# Fitting a helical minibinder to a DUF721 protein

How can a binder cover a strip of greasy side chains while satisfying the charges and backbone groups around it? That is the problem posed by this site on a DUF721 domain-containing protein from an Ignavibacteriota bacterium. All structures and binding outcomes here are predicted by computation, not measured in experiments.

Target sequence: MSKTARVARRNRPQSRPEPIGAALHDLARQLGITKKLSQYSVLASWDQIVGDRIAKVTQADRIENGILFVKTATAPWRTELTMRRLEIIDKINGAVGKKIVKDIRFR

Starting binder, 87 residues: HSKEEEELEEIEEELNKFEPKYFNDFLYLISELEKIDEYLYKNDDEEAIKEKARLLAKALEALKKILIVMKKMKKLKKKMKKVKKKQ

Predicted starting complex, target first:
Amino acid sequence: MSKTARVARRNRPQSRPEPIGAALHDLARQLGITKKLSQYSVLASWDQIVGDRIAKVTQADRIENGILFVKTATAPWRTELTMRRLEIIDKINGAVGKKIVKDIRFR
Amino acid sequence: HSKEEEELEEIEEELNKFEPKYFNDFLYLISELEKIDEYLYKNDDEEAIKEKARLLAKALEALKKILIVMKKMKKLKKKMKKVKKKQ
Repeated sequence: MSKTARVARRNRPQSRPEPIGAALHDLARQLGITKKLSQYSVLASWDQIVGDRIAKVTQADRIENGILFVKTATAPWRTELTMRRLEIIDKINGAVGKKIVKDIRFR
Repeated sequence: HSKEEEELEEIEEELNKFEPKYFNDFLYLISELEKIDEYLYKNDDEEAIKEKARLLAKALEALKKILIVMKKMKKLKKKMKKVKKKQ
């Protein structure tokens, strides 16, 4: 085991090259698509961020000028989620690591 | 709506369907590439190296589709603005 592992490790680098995910994010930045990429990341993460109970009665629609538009199934849900708007904004921006969402409109 | 406006709106609707898909594909593939890179940092696994190469090719293809869609959308919006001015 140890002798075979030594032969198999001949070309392992001492320093780690940039991870491929980071390189792809850098490429996206150079190509000028980072803003849209971040916006789609928010929309794709909505269900995970708010949890199943809220996800079942909502649908993240789009982001325009820092405003996230979210469809809600019922007026009581719209009222409750609007009251928790600042909490939800903090969760979203915390999860993506950037201040992308400035406000949410529940409709 | 003129026939030209109607055709441009149909193209816009189609592009609006594909743009989210290509961005979501790219985001997913980045996430999968990050996971497999983390695994390969600790493990010597030839099948995982092959899978990484396959995922990378898919991610670059998704990125290519993103660039094509964004270029088409930019051209489309210029055309729609020009047509509306004449109407």

Each step makes swaps in the parent, the best binder so far. Residues belong to the binder unless marked as the target's.

## 1. Positions 16 and 37

What follows from changing asparagine 16 to arginine and aspartate 37 to glutamine?

Result: Predicted binding is far weaker. In the parent, Asn16 has no stable contact, while Asp37 rests against target Ile20 and hydrogen-bonds to its backbone. The variant cannot be placed reliably on the target, and neither swap can be blamed alone.

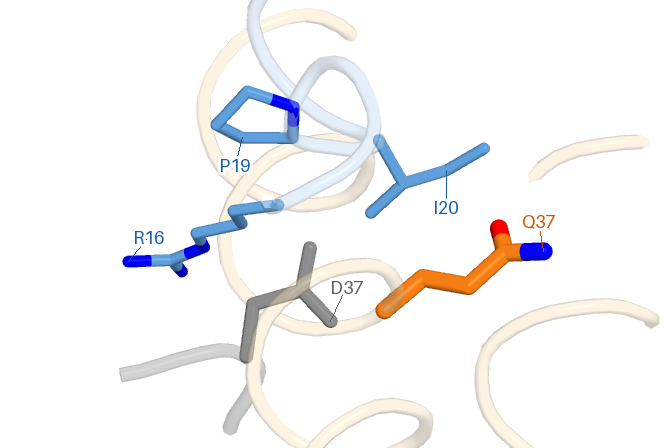
Aspartate 37 (gray) to glutamine (orange), overlaid on the parent's pose, with target Arg16, Pro19 and Ile20 in blue. Here and below, any dashes link polar atoms that lie close in one sampled model; the discussion ignores those that don't recur across predictions.

## 2. Positions 16 and 43

What if asparagine 16 to arginine comes with asparagine 43 to alanine?

Result: This is a much poorer predicted binder. Neither Asn16 in the first helix nor Asn43 in the loop steadily touches the target, so contacts do not explain the loss.

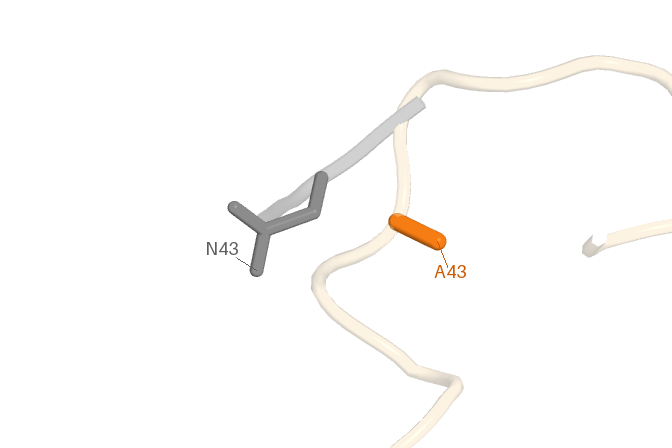
Asparagine 43 to alanine, overlaid on the parent's pose, with no target residue near enough to draw.

## 3. Positions 27 and 37

How does the binder respond to leucine 27 to alanine and aspartate 37 to proline?

Result: Predicted affinity is far lower. Leu27 lies against target Leu37, Tyr40 and Ser41, a surface that alanine is probably too small to cover. Proline may also distort the first helix where Asp37 meets target Ile20, although no dependable complex emerges to show this.

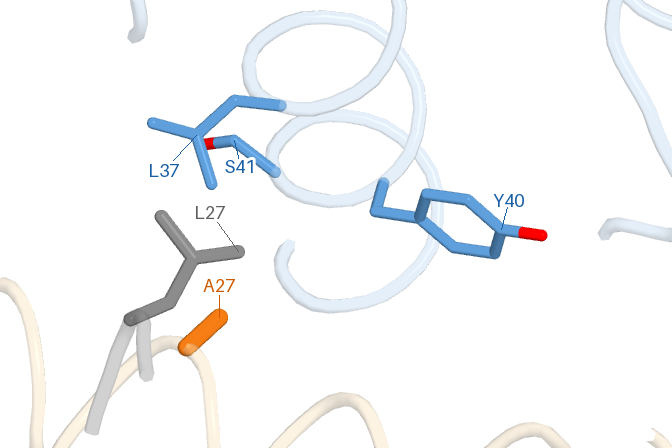
Leucine 27 to alanine, overlaid on the parent's pose, beside target Leu37, Tyr40 and Ser41.

## 4. Positions 23 and 30

What is the effect of phenylalanine 23 to valine with isoleucine 30 to phenylalanine?

Result: The variant is predicted to bind much worse. Phe23 spans target Ile33, Lys36, Leu37 and Tyr40, while Ile30 meets target Leu24 and His25. The new contacts are uncertain, but valine may leave a gap at one patch while phenylalanine crowds the other.

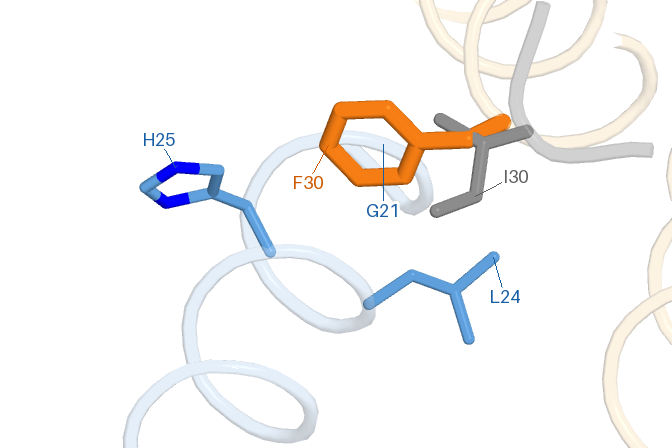
Isoleucine 30 to phenylalanine, with target Gly21, Leu24 and His25.

## 5. Positions 19 and 23

How does glutamate 19 to tryptophan fare alongside phenylalanine 23 to valine?

Result: Predicted binding is sharply reduced. Glu19 forms a salt bridge with target Lys36 and a hydrogen bond with target Tyr40. Removing its charge and the neighboring Phe23 ring plausibly undermines their shared patch, and the variant has no clear placement.

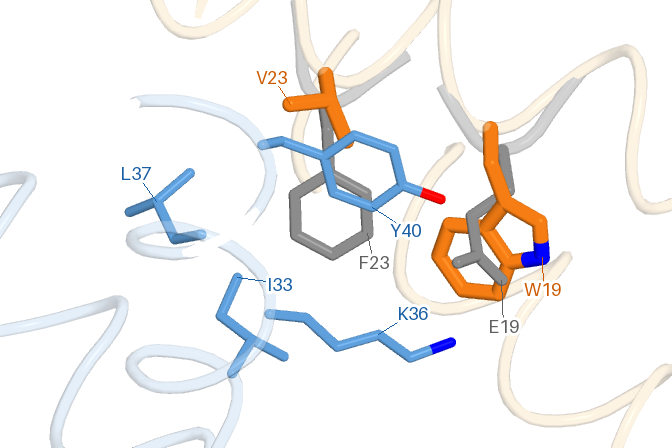
Phenylalanine 23 to valine and glutamate 19 to tryptophan, overlaid on the parent's pose, with target Ile33, Lys36, Leu37 and Tyr40.

## 6. Positions 19 and 44

What comes of glutamate 19 to valine and aspartate 44 to methionine?

Result: The pair gives a far poorer predicted binder. Its bound arrangement is unresolved, but valine cannot reproduce the polar bonds from Glu19 to target Lys36 and Tyr40. Loop residue Asp44 has no regular contact, though replacing it could matter indirectly.

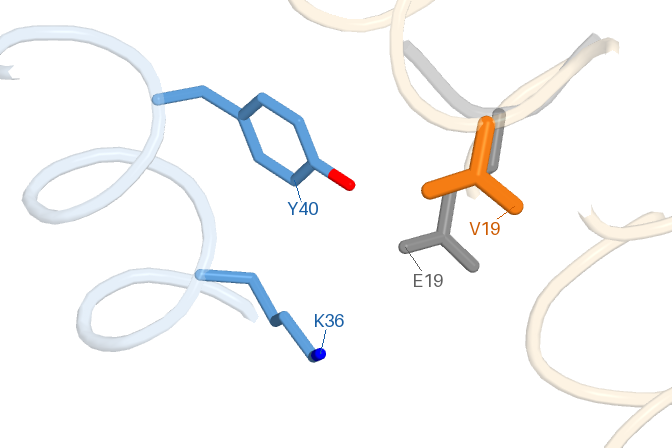
Glutamate 19 to valine, with target Lys36 and Tyr40.

## 7. Positions 23 and 52

What happens with phenylalanine 23 to methionine and lysine 52 to leucine?

Result: Predicted affinity is much lower. Methionine is hydrophobic but lacks the flat ring that Phe23 sets against the target helix around Leu37, so shape may matter. Lys52, in the second helix, touches target Ile20, and its replacement could contribute too. Neither new side chain can be located with confidence.

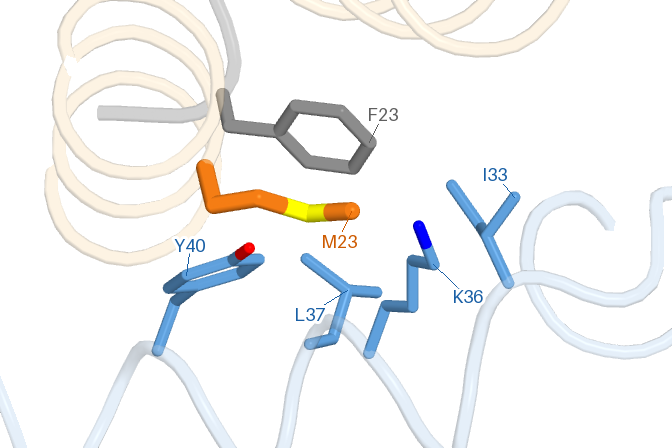
Phenylalanine 23 to methionine, with target Ile33, Lys36, Leu37 and Tyr40.

## 8. Positions 34 and 66

How do glutamate 34 to tyrosine and isoleucine 66 to phenylalanine affect the design?

Result: It is predicted to bind far worse. Glu34 sits against target Gly21, and Ile66 against target Ile33. Glycine lets a helix approach closely, so there may be little room for a ring, and Phe66 could also crowd its neighbor. No trustworthy complex is available to settle this.

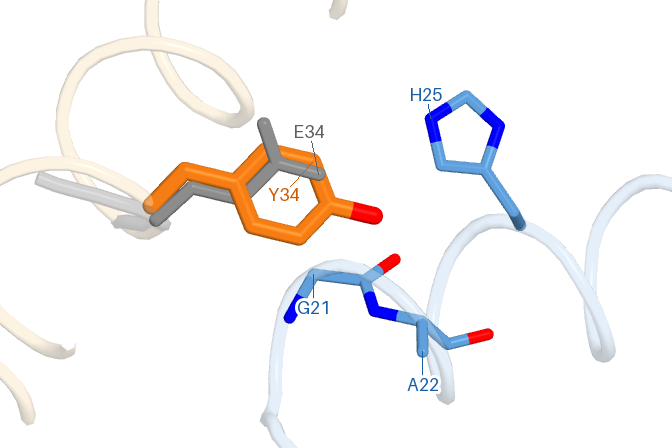
Glutamate 34 to tyrosine, overlaid on the parent's pose, with target Gly21, Ala22 and His25.

## 9. Positions 20 and 59

What do proline 20 to valine and alanine 59 to serine do?

Result: Predicted binding is weaker. Val20 leans on target Tyr40 as proline does, and Ser59, like alanine, only grazes target Leu24. These similar contacts leave the decline unexplained.

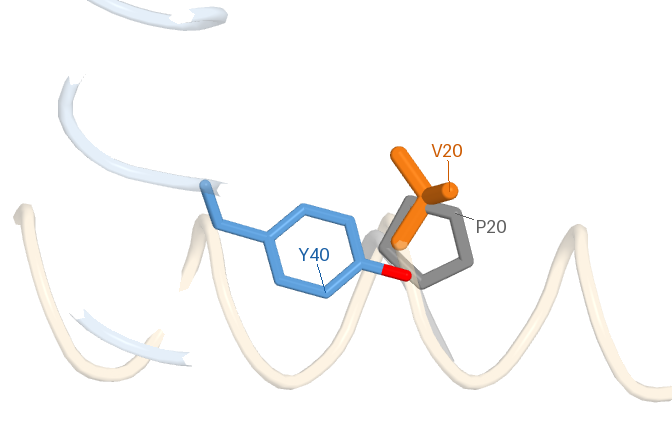
Proline 20 to valine, with target Tyr40.

## 10. Positions 43 and 59

What about asparagine 43 to aspartate with alanine 59 to leucine?

Result: Predicted binding is greatly reduced. Asn43 has no lasting contact and Ala59 merely brushes target Leu24. Leucine might overfill that space, or the new charge might disturb the loop, but without a reliable placement both ideas are speculative.

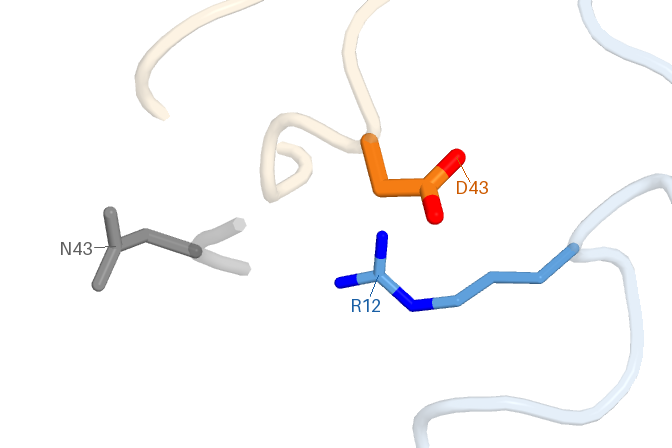
Asparagine 43 to aspartate, overlaid on the parent's pose, with target Arg12.

## 11. Positions 19 and 43

How does glutamate 19 to tryptophan combine with asparagine 43 to aspartate?

Result: The combination is a much poorer predicted binder. As in steps 5 and 6, the charge that pairs with target Lys36 is gone and no convincing complex forms. This suggests that Glu19 matters, although it is never swapped alone, and every swap of Asn43 also accompanies a large loss.

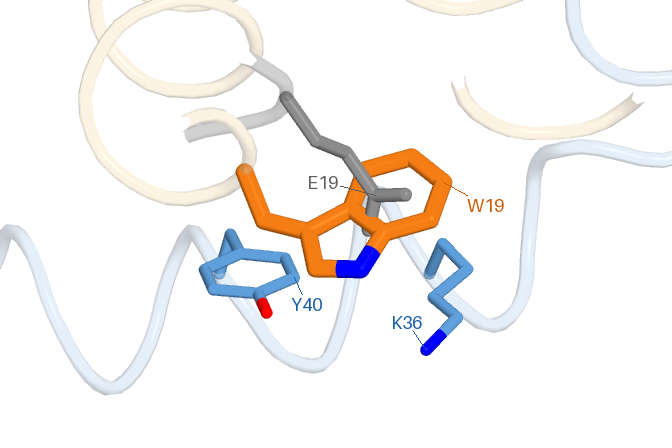
Glutamate 19 to tryptophan, with target Lys36 and Tyr40.

## 12. Positions 20 and 63

What follows from proline 20 to arginine and leucine 63 to isoleucine?

Result: Predicted binding is stronger, and both swaps enter the parent. Pro20 touches only target Tyr40. Arg20 keeps that contact, reaches target Leu43 and hydrogen-bonds to the backbone of target Ala60 and Asp61. Its long stem suits the nonpolar surface, while its tip can donate to strand carbonyls. Removing proline may also steady the helix.

Ile63 keeps leucine's contact with target Leu27 but loses target Leu31. Arg20 therefore seems the likelier contributor, though the swaps are not separated.

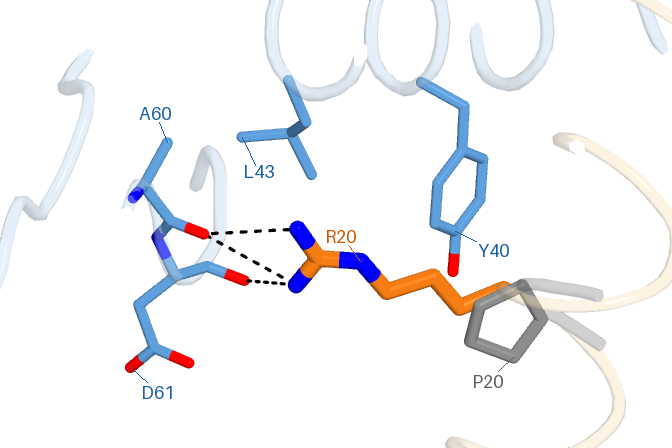
Proline 20 to arginine, with target Tyr40, Leu43, Ala60 and Asp61.

## 13. Positions 37 and 41

How does this parent respond to aspartate 37 to isoleucine and tyrosine 41 to serine?

Result: Predicted affinity is far lower. Isoleucine's side chain cannot replace the hydrogen bond from Asp37 to the backbone of target Ile20, and serine lacks the ring that Tyr41 lays against target Arg16. The variant's position is uncertain, but this end of the helix may lose its hold.

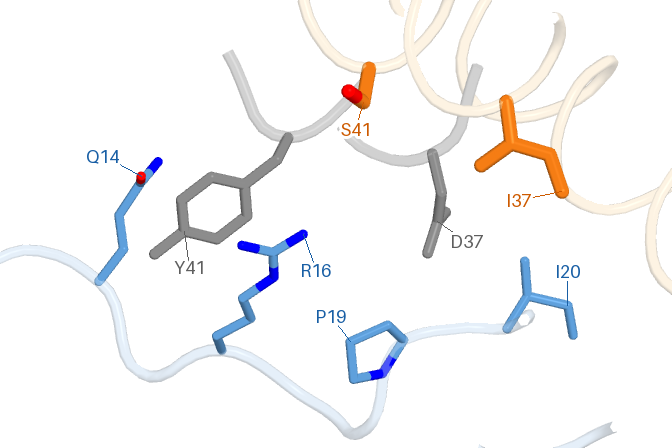
Aspartate 37 to isoleucine and tyrosine 41 to serine, overlaid on the parent's pose, with target Gln14, Arg16, Pro19 and Ile20.

## 14. Positions 16 and 49

What is the effect of asparagine 16 to arginine with isoleucine 49 to glutamate?

Result: The variant is predicted to bind better and becomes the parent. Where Asn16 only skims target Tyr40, the binder's Arg16 forms a salt bridge with target Glu64 and lies against target Arg62, despite their like charges. Position 49 has no consistent contact before or after, though an indirect effect is possible.

The same arginine accompanies large losses in steps 1 and 2. Arg20, one helical turn away, may now help position it, but the partner swaps also differ.

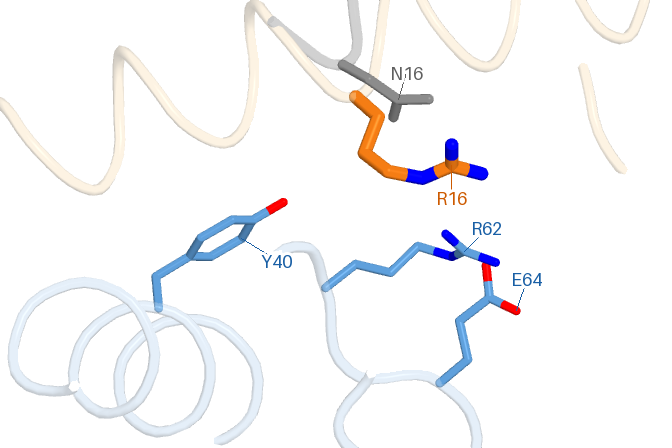
Asparagine 16 to arginine, with target Tyr40, Arg62 and Glu64.

## 15. Positions 12 and 72

What comes of glutamate 12 to lysine and lysine 72 to proline?

Result: Predicted binding is essentially unchanged, so the parent stays. Neither position steadily engages the target in either design. Elsewhere, binder Arg16 gains a salt bridge with target Asp61, while binder Lys77 approaches the like charge of target Lys36. These effects may offset each other.

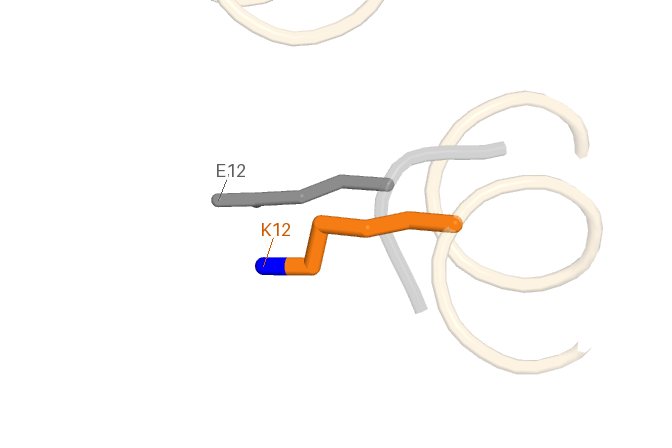
Glutamate 12 to lysine, with no target residue near enough to draw.

## 16. Positions 37 and 52

What happens with aspartate 37 to glutamine and lysine 52 to phenylalanine?

Result: Predicted affinity is about the same, and neither swap is kept. Gln37 preserves aspartate's contacts with target Ile20, touches target Pro19 and adds a hydrogen bond to the backbone of target Glu18. Phe52 meets target Ile20, which Lys52 no longer holds in this parent. Added contacts thus need not bring a gain, and the contrast with step 1 suggests that glutamine's effect depends on context.

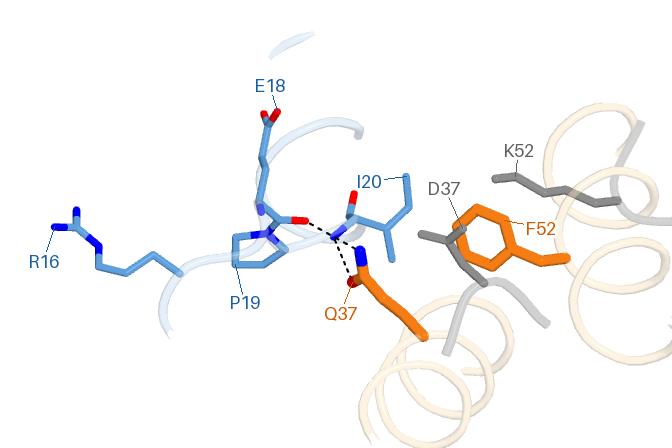
Aspartate 37 to glutamine and lysine 52 to phenylalanine, with target Arg16, Glu18, Pro19 and Ile20.

## What this target wants

The best design comes from step 14 and is a far better predicted binder than the start, with a confidently modelled interface. It carries asparagine 16 to arginine, proline 20 to arginine, isoleucine 49 to glutamate and leucine 63 to isoleucine.

Final sequence: HSKEEEELEEIEEELRKFERKYFNDFLYLISELEKIDEYLYKNDDEEAEKEKARLLAKALEAIKKILIVMKKMKKLKKKMKKVKKKQ

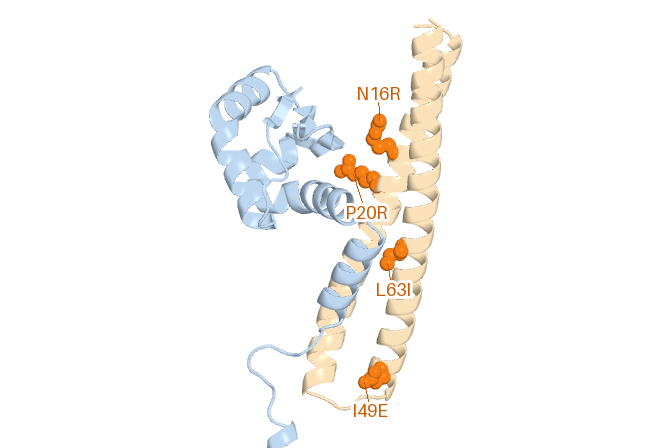
The final complex, with the target pale blue, the binder pale orange and side chains that differ from the start as orange spheres.

The predictions favor a hydrophobic center. Phe23, Phe26, Leu27 and Ile30 on the first helix cover the target surface around Leu24, Leu37 and Tyr40. On the second, Ile63, Ile66, Leu67 and Met70 cover target Leu27, Leu31 and Ile33.

Around that center, they favor matched polar groups: Glu19 for target Lys36 and Tyr40, Glu38 for target Arg16, and arginines at 16 and 20 for target Glu64 and the nearby strand backbone. Position 37 appears to need a side chain that can hydrogen-bond to the backbone of target Ile20.

Because the swaps come in pairs, the cautions are inferences. The predictions disfavor designs that shrink Phe23 or Leu27, remove the charge of Glu19, add bulk at 30, 34, 59 or 66, put proline or isoleucine at 37, or alter loop positions 43 and 44.